# A minibinder against a NifU domain protein

The target is a bacterial NIF system FeS cluster assembly NifU C-terminal domain-containing protein.

Target sequence: MPEKVEAGLGREKVEAALDKVRPALQADGGDVELVDVKDGVVTVRLTGACGGCPMSTMTLRMGVERVLRQELPEVKKLVAV

Starting binder: PRPARAGLHLFLAIMRKFRRAMRRKDVRAMEFYRQRHKAMFQDSDFARELGRAMDRNIRRVKRELQ

Computed backbone of the complex, before any changes:
Amino acid sequence: MPEKVEAGLGREKVEAALDKVRPALQADGGDVELVDVKDGVVTVRLTGACGGCPMSTMTLRMGVERVLRQELPEVKKLVAV
Amino acid sequence: PRPARAGLHLFLAIMRKFRRAMRRKDVRAMEFYRQRHKAMFQDSDFARELGRAMDRNIRRVKRELQ
């Protein structure tokens, strides 16, 4: 049985929060994949955004970060790869 | 604090309309949605960075229409 040494923020809680917002991202033509959760830093991969449209990528990133911080106060930073 | 999902939908809608206005080169609409964004989403460094990008695009489109 794996045990996490750190308390607080885990992948399961982050994935649950992301699931709550995926319908809204998908309606806007995007999606998000969880890559990693470490030390309050959540790393995601944004998918489905228009490749030639940096504004779309920035929009999705900001939307995800706002929701994660409000749902999970332990989140310090969001990183998009 | 209220669930952020309602705010997320509004945020995404504003940005979608800004992008549409940009494609149409509709500067008045771009400025309208920039002000909506500014009024609602200035609570982080990233939100401010997005606003600056919107401002850069407004200036670019204005130059293109001269």

Every structure and outcome here comes from a computed prediction of the interface, and none has been checked by experiment.

## Helix 1 and the loop before helix 3

Problem: Round 1 makes L12Y in helix 1 of the starting binder, whose placement is too uncertain to assign contacts. How does tyrosine compare with leucine?

Solution: It is inferior by the score, so the start remains the parent. The variant also lacks a reliable pose, leaving no contacts to explain the drop.

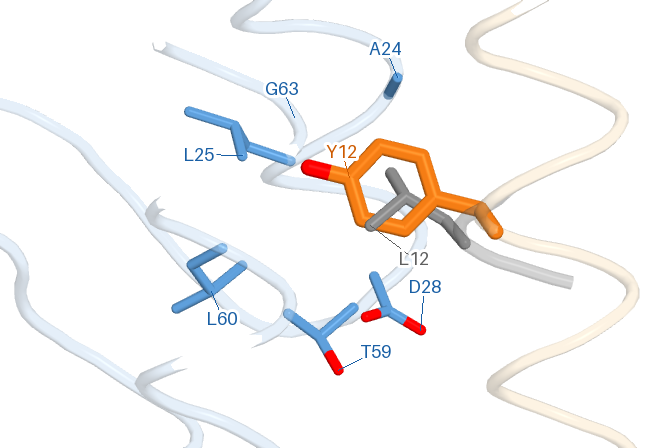
L12Y, with the old side chain gray, the new one orange, and target residues including Ala24, Asp28 and Leu60 blue. Here and below, any dashes link polar atoms that lie close in one sampled model; the text counts only contacts that most of the models share.

Problem: Round 2 tries L8A+A53Y, shrinking a side chain in helix 1 and enlarging one in helix 3, neither with assignable contacts. What follows?

Solution: By the score, the pair is inferior and is dropped. Placement stays uncertain, and the effects of the two mutations cannot be separated.

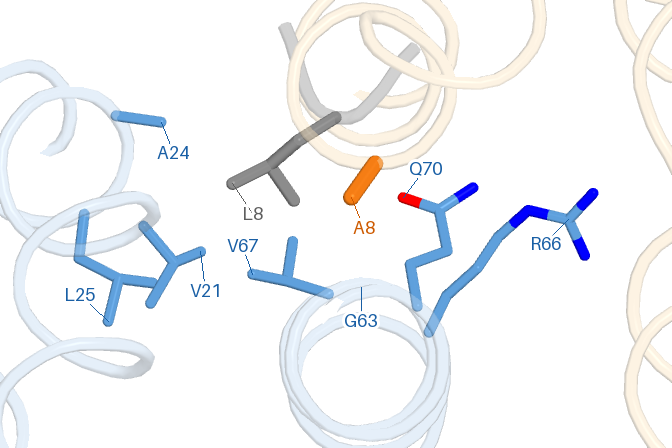
L8A beside target residues including Val21, Gly63 and Val67.

Problem: In round 3, F11L+M15S replaces two hydrophobic helix 1 residues whose partners are likewise unknown. Do smaller side chains matter?

Solution: The score is about level, and the parent stays. With no dependable pose, two harmless mutations cannot be told from two that cancel.

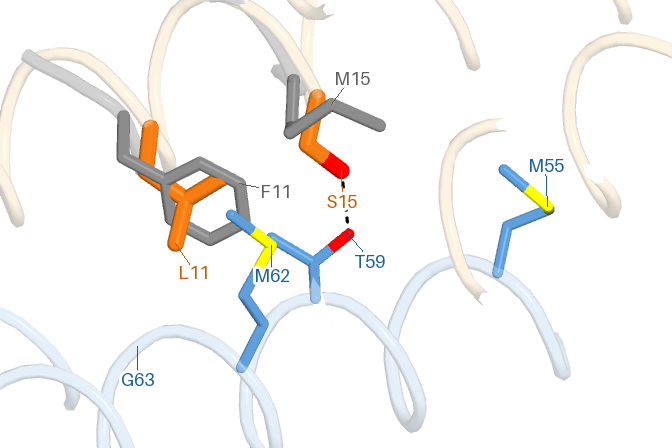
F11L+M15S with the target's Met55, Thr59, Met62 and Gly63.

Problem: Round 4 makes D43Q in the loop between helices 2 and 3, where the aspartate has no assignable partner. What does a neutral amide do?

Solution: It is superior by the score and becomes the parent. The binder now has a credible pose, in which its Gln43 hydrogen-bonds to the target's Arg66. Glutamine's longer, uncharged side chain may let the loop sit more favorably.

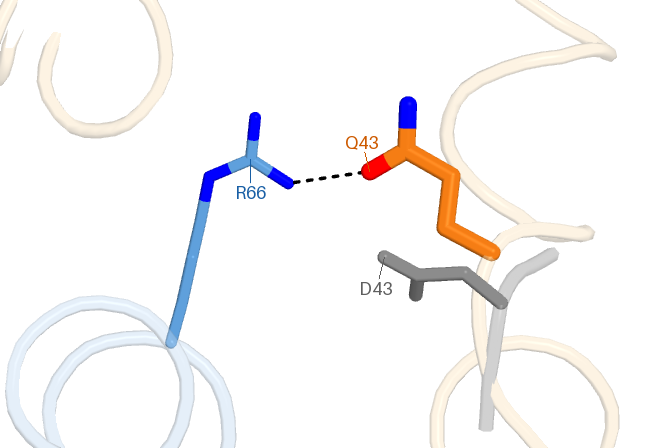
D43Q near the target's Arg66.

Problem: Round 5 tests R5Y in helix 1, where the binder's Arg5 only grazes the target's Lys20. How does a ring fare?

Solution: The variant roughly ties with the parent and is not kept. Its Tyr5 lies against the target's Lys20 and Val67 and hydrogen-bonds to Glu71, while binder Met54 reaches target Met55. The added contacts do not explain the flat result.

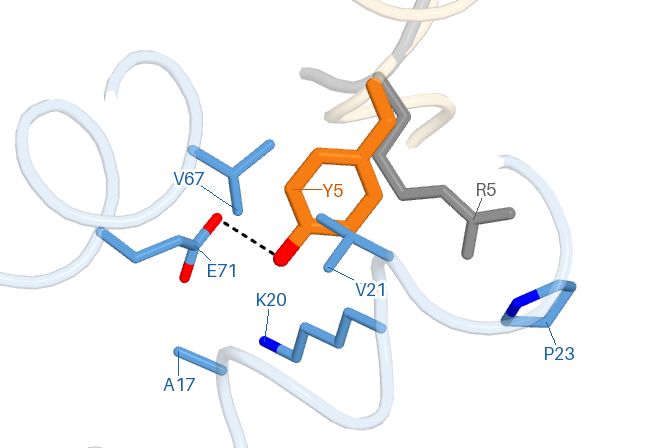
R5Y among target residues including Lys20, Val67 and Glu71.

## Helix 3 and its neighbors

Problem: Round 6 brings E49D+L50I to helix 3. Binder Glu49 brushes target Met58, and binder Leu50 rests on target Met58 and Met62. What do two conservative mutations change?

Solution: The result is far inferior by the score and is discarded. The pose becomes unreliable. Isoleucine branches near the backbone and may fit the methionines less well, though the shorter acid could also contribute.

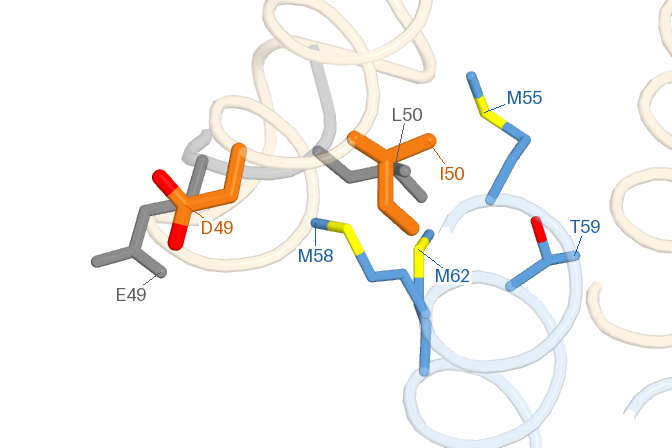
E49D+L50I with the target's Met55, Met58, Thr59 and Met62.

Problem: Round 7 makes F11L+F46N. The binder's Phe11, in helix 1, covers the target's Thr59, Met62 and Gly63; binder Phe46, in helix 3, leans on target Arg61. What happens without both rings?

Solution: This design is far superior by the score, and both mutations carry forward. Binder Leu11 still touches target Thr59 and Met62. Binder Asn46 nestles against the target's Arg61 and Glu65, hydrogen-bonding to both and to the backbone of Leu78. An amide can donate and accept hydrogen bonds, so it probably suits this polar site better than a ring, although it is not tested alone. Elsewhere, binder Met40, Phe41 and Leu50 gain packing while helix 1 sheds some contacts.

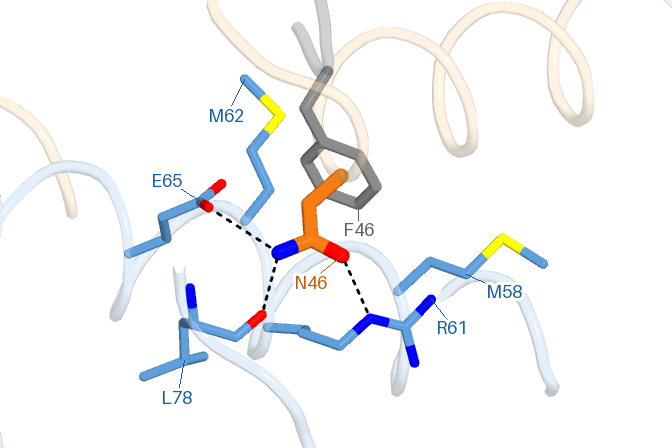
F46N with target residues including Arg61, Glu65 and Leu78.

Problem: Round 8 tries Q43L+A47Y. The binder's Gln43 now makes a backbone hydrogen bond with target Arg69, and binder Ala47 sits against target Met62. How do leucine and tyrosine compare?

Solution: They prove far inferior by the score, so the parent stands. Binder Leu43 has no stable partner, binder Tyr47 lies on target Arg66, and binder Leu11 and Met40 both lose target Met62. The ring may be too bulky for alanine's place, shifting the binder.

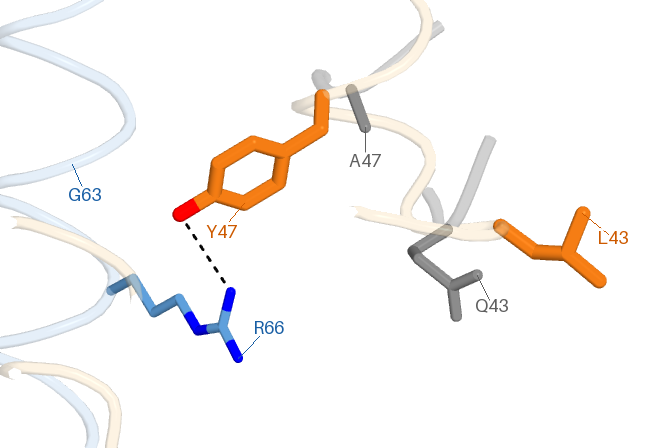
Q43L+A47Y near the target's Gly63 and Arg66, with the old binder overlaid on the new pose.

Problem: Round 9 introduces S44P+L50E. The binder's loop residue Ser44 hydrogen-bonds to target Glu65, and binder Leu50 contacts the target's Met55, Met58, Thr59 and Met62. What is the effect?

Solution: The score marks the pair far inferior, and it is set aside. No trustworthy pose remains. A charge among methionines is probably costly, and proline removes the serine hydroxyl while constraining the loop; either could be responsible.

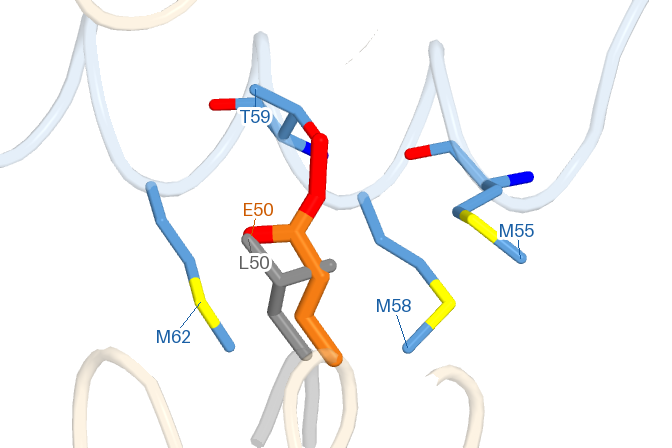
L50E among the target's Met55, Met58, Thr59 and Met62.

Problem: Round 10 combines R19Q+A47Y. In helix 1, binder Arg19 skims target Ser56 and Thr59, while binder Ala47 meets target Met62. How does tyrosine do in this pairing?

Solution: The variant is far inferior by the score and is not retained. It cannot be placed reliably. Two poor results with A47Y suggest crowding, but a second mutation accompanies it each time.

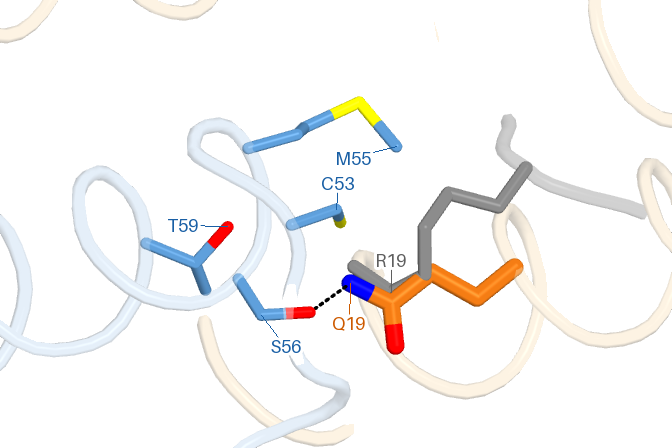
R19Q near the target's Cys53, Met55, Ser56 and Thr59.

## The loop and the ends of helix 1

Problem: Round 11 makes Q43D alone, restoring aspartate where the binder's Gln43 has its backbone hydrogen bond with target Arg69. Does an acid suit the nearby arginines?

Solution: Aspartate is inferior by the score, so glutamine stays. Binder Asp43 forms a salt bridge with target Arg66, which binder Phe41 also reaches, but binder Met40 loses target Met62 and Arg66. The lost packing may outweigh the charge pair. The ranking agrees with round 4.

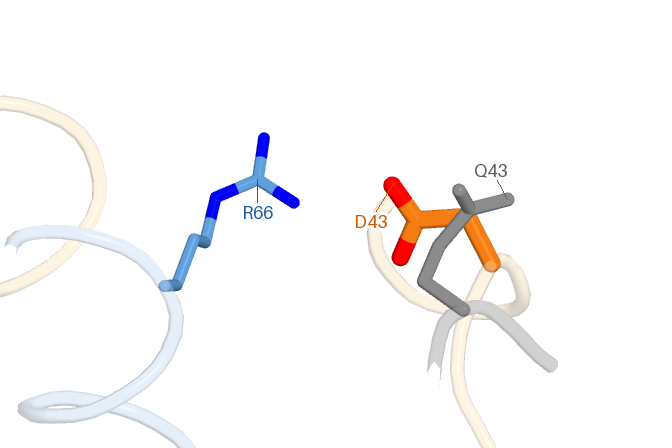
Q43D beside the target's Arg66.

Problem: Round 12 tests A4M+R19Q. Binder Ala4 rests against target Glu71, and binder Arg19 lightly touches target Ser56 and Thr59. What comes of changing both?

Solution: By the score this is far inferior, and the parent is unchanged. Binder Met4 only grazes target Gln70, as binder Gln19 does target Cys53, Met55 and Ser56. Target Met62 gains the binder's His37 but loses its Met40 and Leu50, suggesting an unfavorable shift in the central packing that either mutation could cause.

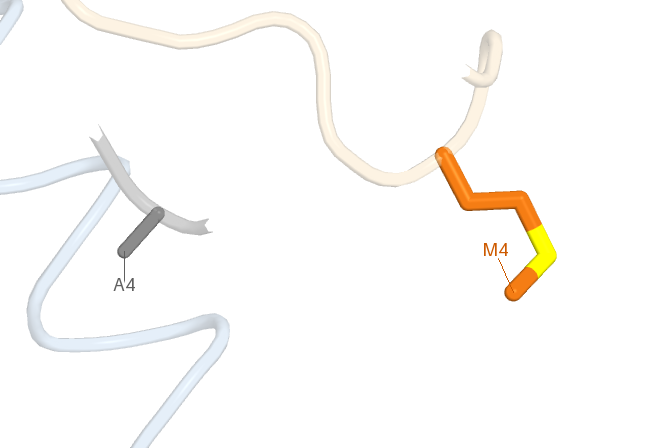
A4M, with the old binder overlaid on the new pose.

Problem: Round 13 applies R2S+R5M near the binder's N terminus, where Arg2 and Arg5 make glancing contact with the target's Gln70 and Lys20, respectively. What does removing two charges do?

Solution: It yields a new parent, superior by the score. Binder Ser2 merely brushes target Glu71, but binder Met5 settles against target Lys20, Val21 and Val67, and binder Leu8 regains that last valine. Flexible methionine may fit this largely nonpolar patch better than arginine or tyrosine, though R2S may share the credit.

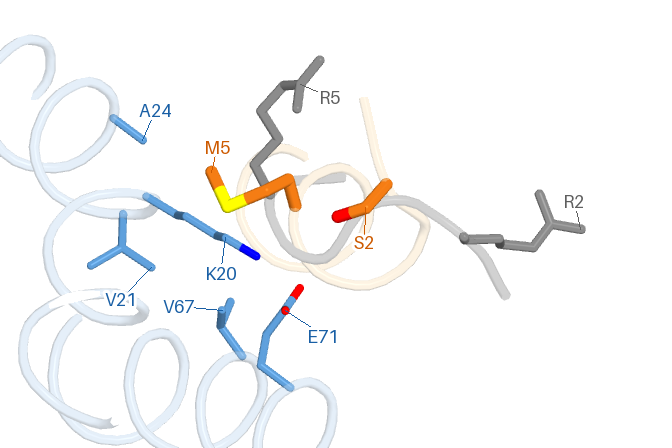
R2S+R5M with target residues including Lys20, Val21, Val67 and Glu71.

## Around the target's Arg61 and Glu65

Problem: Round 14 makes L12H+N46Y. Binder Leu12 touches target Ala24, while binder Asn46 hydrogen-bonds to the target's Arg61, Glu65 and Leu78 backbone. How do polar rings fare?

Solution: The pair is far inferior by the score and goes no further. The pose turns uncertain. Tyrosine probably cannot reproduce asparagine's compact bonding, and histidine may be a poor substitute in a hydrophobic contact.

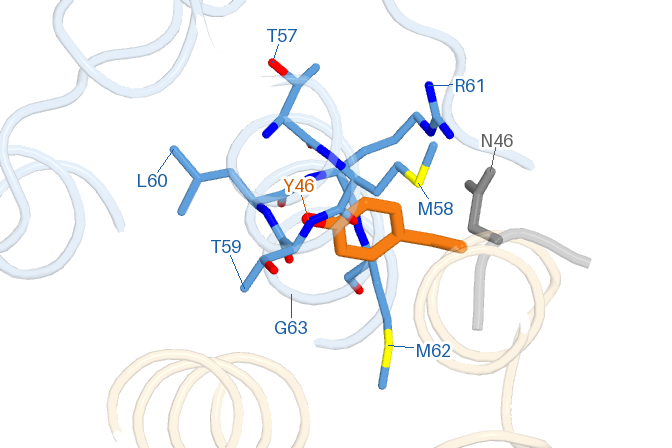
N46Y overlaid on the parent's pose, near target residues including Met58, Arg61 and Met62.

Problem: Round 15 tries N46I+L50A, changing the same asparagine and the leucine that meets the target's Met55, Met58, Thr59 and Met62. What do these nonpolar replacements give?

Solution: They give a far inferior design by the score, so the parent holds. Binder Ile46 lies on target Met58 and Met62 without the hydrogen bonds, and binder Ala50 scarcely reaches the surface. Binder Met40 and Phe41 also leave target Met62. Both polar and hydrophobic losses plausibly count.

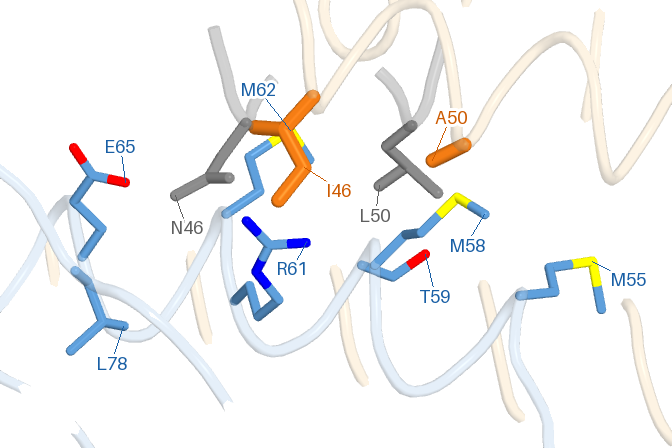
N46I+L50A with target residues including Met55, Met58, Met62 and Glu65.

Problem: Round 16 pairs F32R+N46S. The binder's Phe32, in helix 2, has no lasting target contact, and its Asn46 bonds to the target's Arg61, Glu65 and Leu78. How do arginine and serine compare?

Solution: The score is essentially unchanged, and the parent is retained. Binder Arg32 finds no steady partner either, while binder Ser46 touches target Met62 and hydrogen-bonds to target Glu65. A small polar residue seems sufficient here, even with fewer bonds.

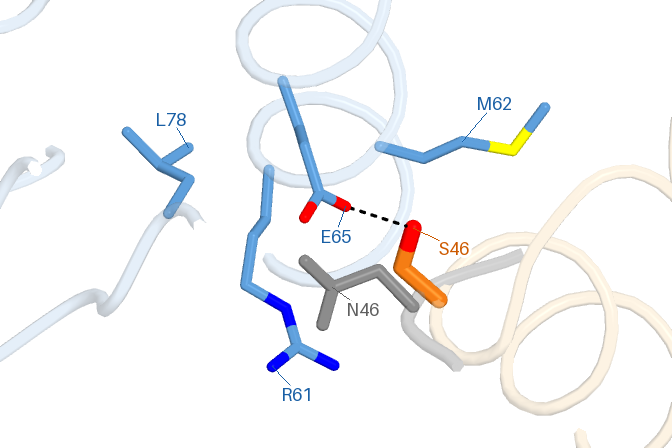
N46S with the target's Arg61, Met62, Glu65 and Leu78.

## The whole interface

The best design is that of round 13, carrying R2S+R5M+F11L+D43Q+F46N. It is far superior to the start by the score, and its interface is predicted with confidence.

Final binder: PSPAMAGLHLLLAIMRKFRRAMRRKDVRAMEFYRQRHKAMFQQSDNARELGRAMDRNIRRVKRELQ

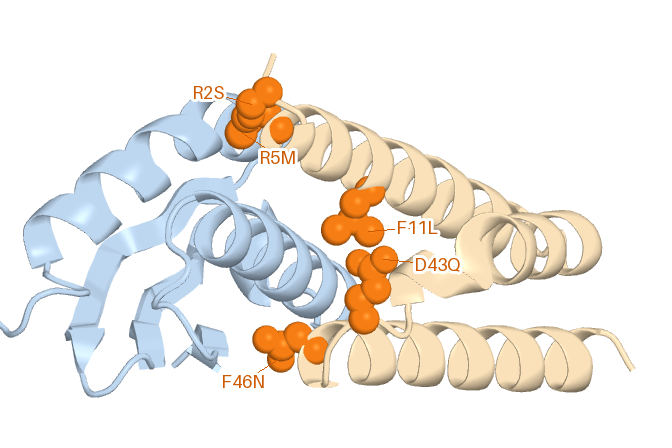
The final complex, with the target pale blue, the binder pale orange, and side chains that differ from the start as orange spheres.

The predictions favor hydrophobic cover for the target's Met55, Met58, Thr59 and Met62. The binder's Leu50 spans all four, supported by its Leu11, Met15, Met40, Phe41 and a small Ala47. Binder Met5 and Leu8 cover a second nonpolar patch at target Val21 and Val67.

Beside the target's Arg61 and Glu65, the models prefer a small hydrogen-bonding residue, asparagine or serine, at binder position 46. Glutamine outranks aspartate at binder position 43, a preference tested alone in both directions. In the final model, the binder's Arg16 and Arg19 form salt bridges with target Asp28, and binder Glu49 forms one with target Arg61.

Although the evidence comes mostly from paired mutations, the predictions disfavor bulky or hydrophobic residues at binder position 46, tyrosine at 47, polar rings at 12, glutamine at 19, and isoleucine, glutamate or alanine in place of Leu50.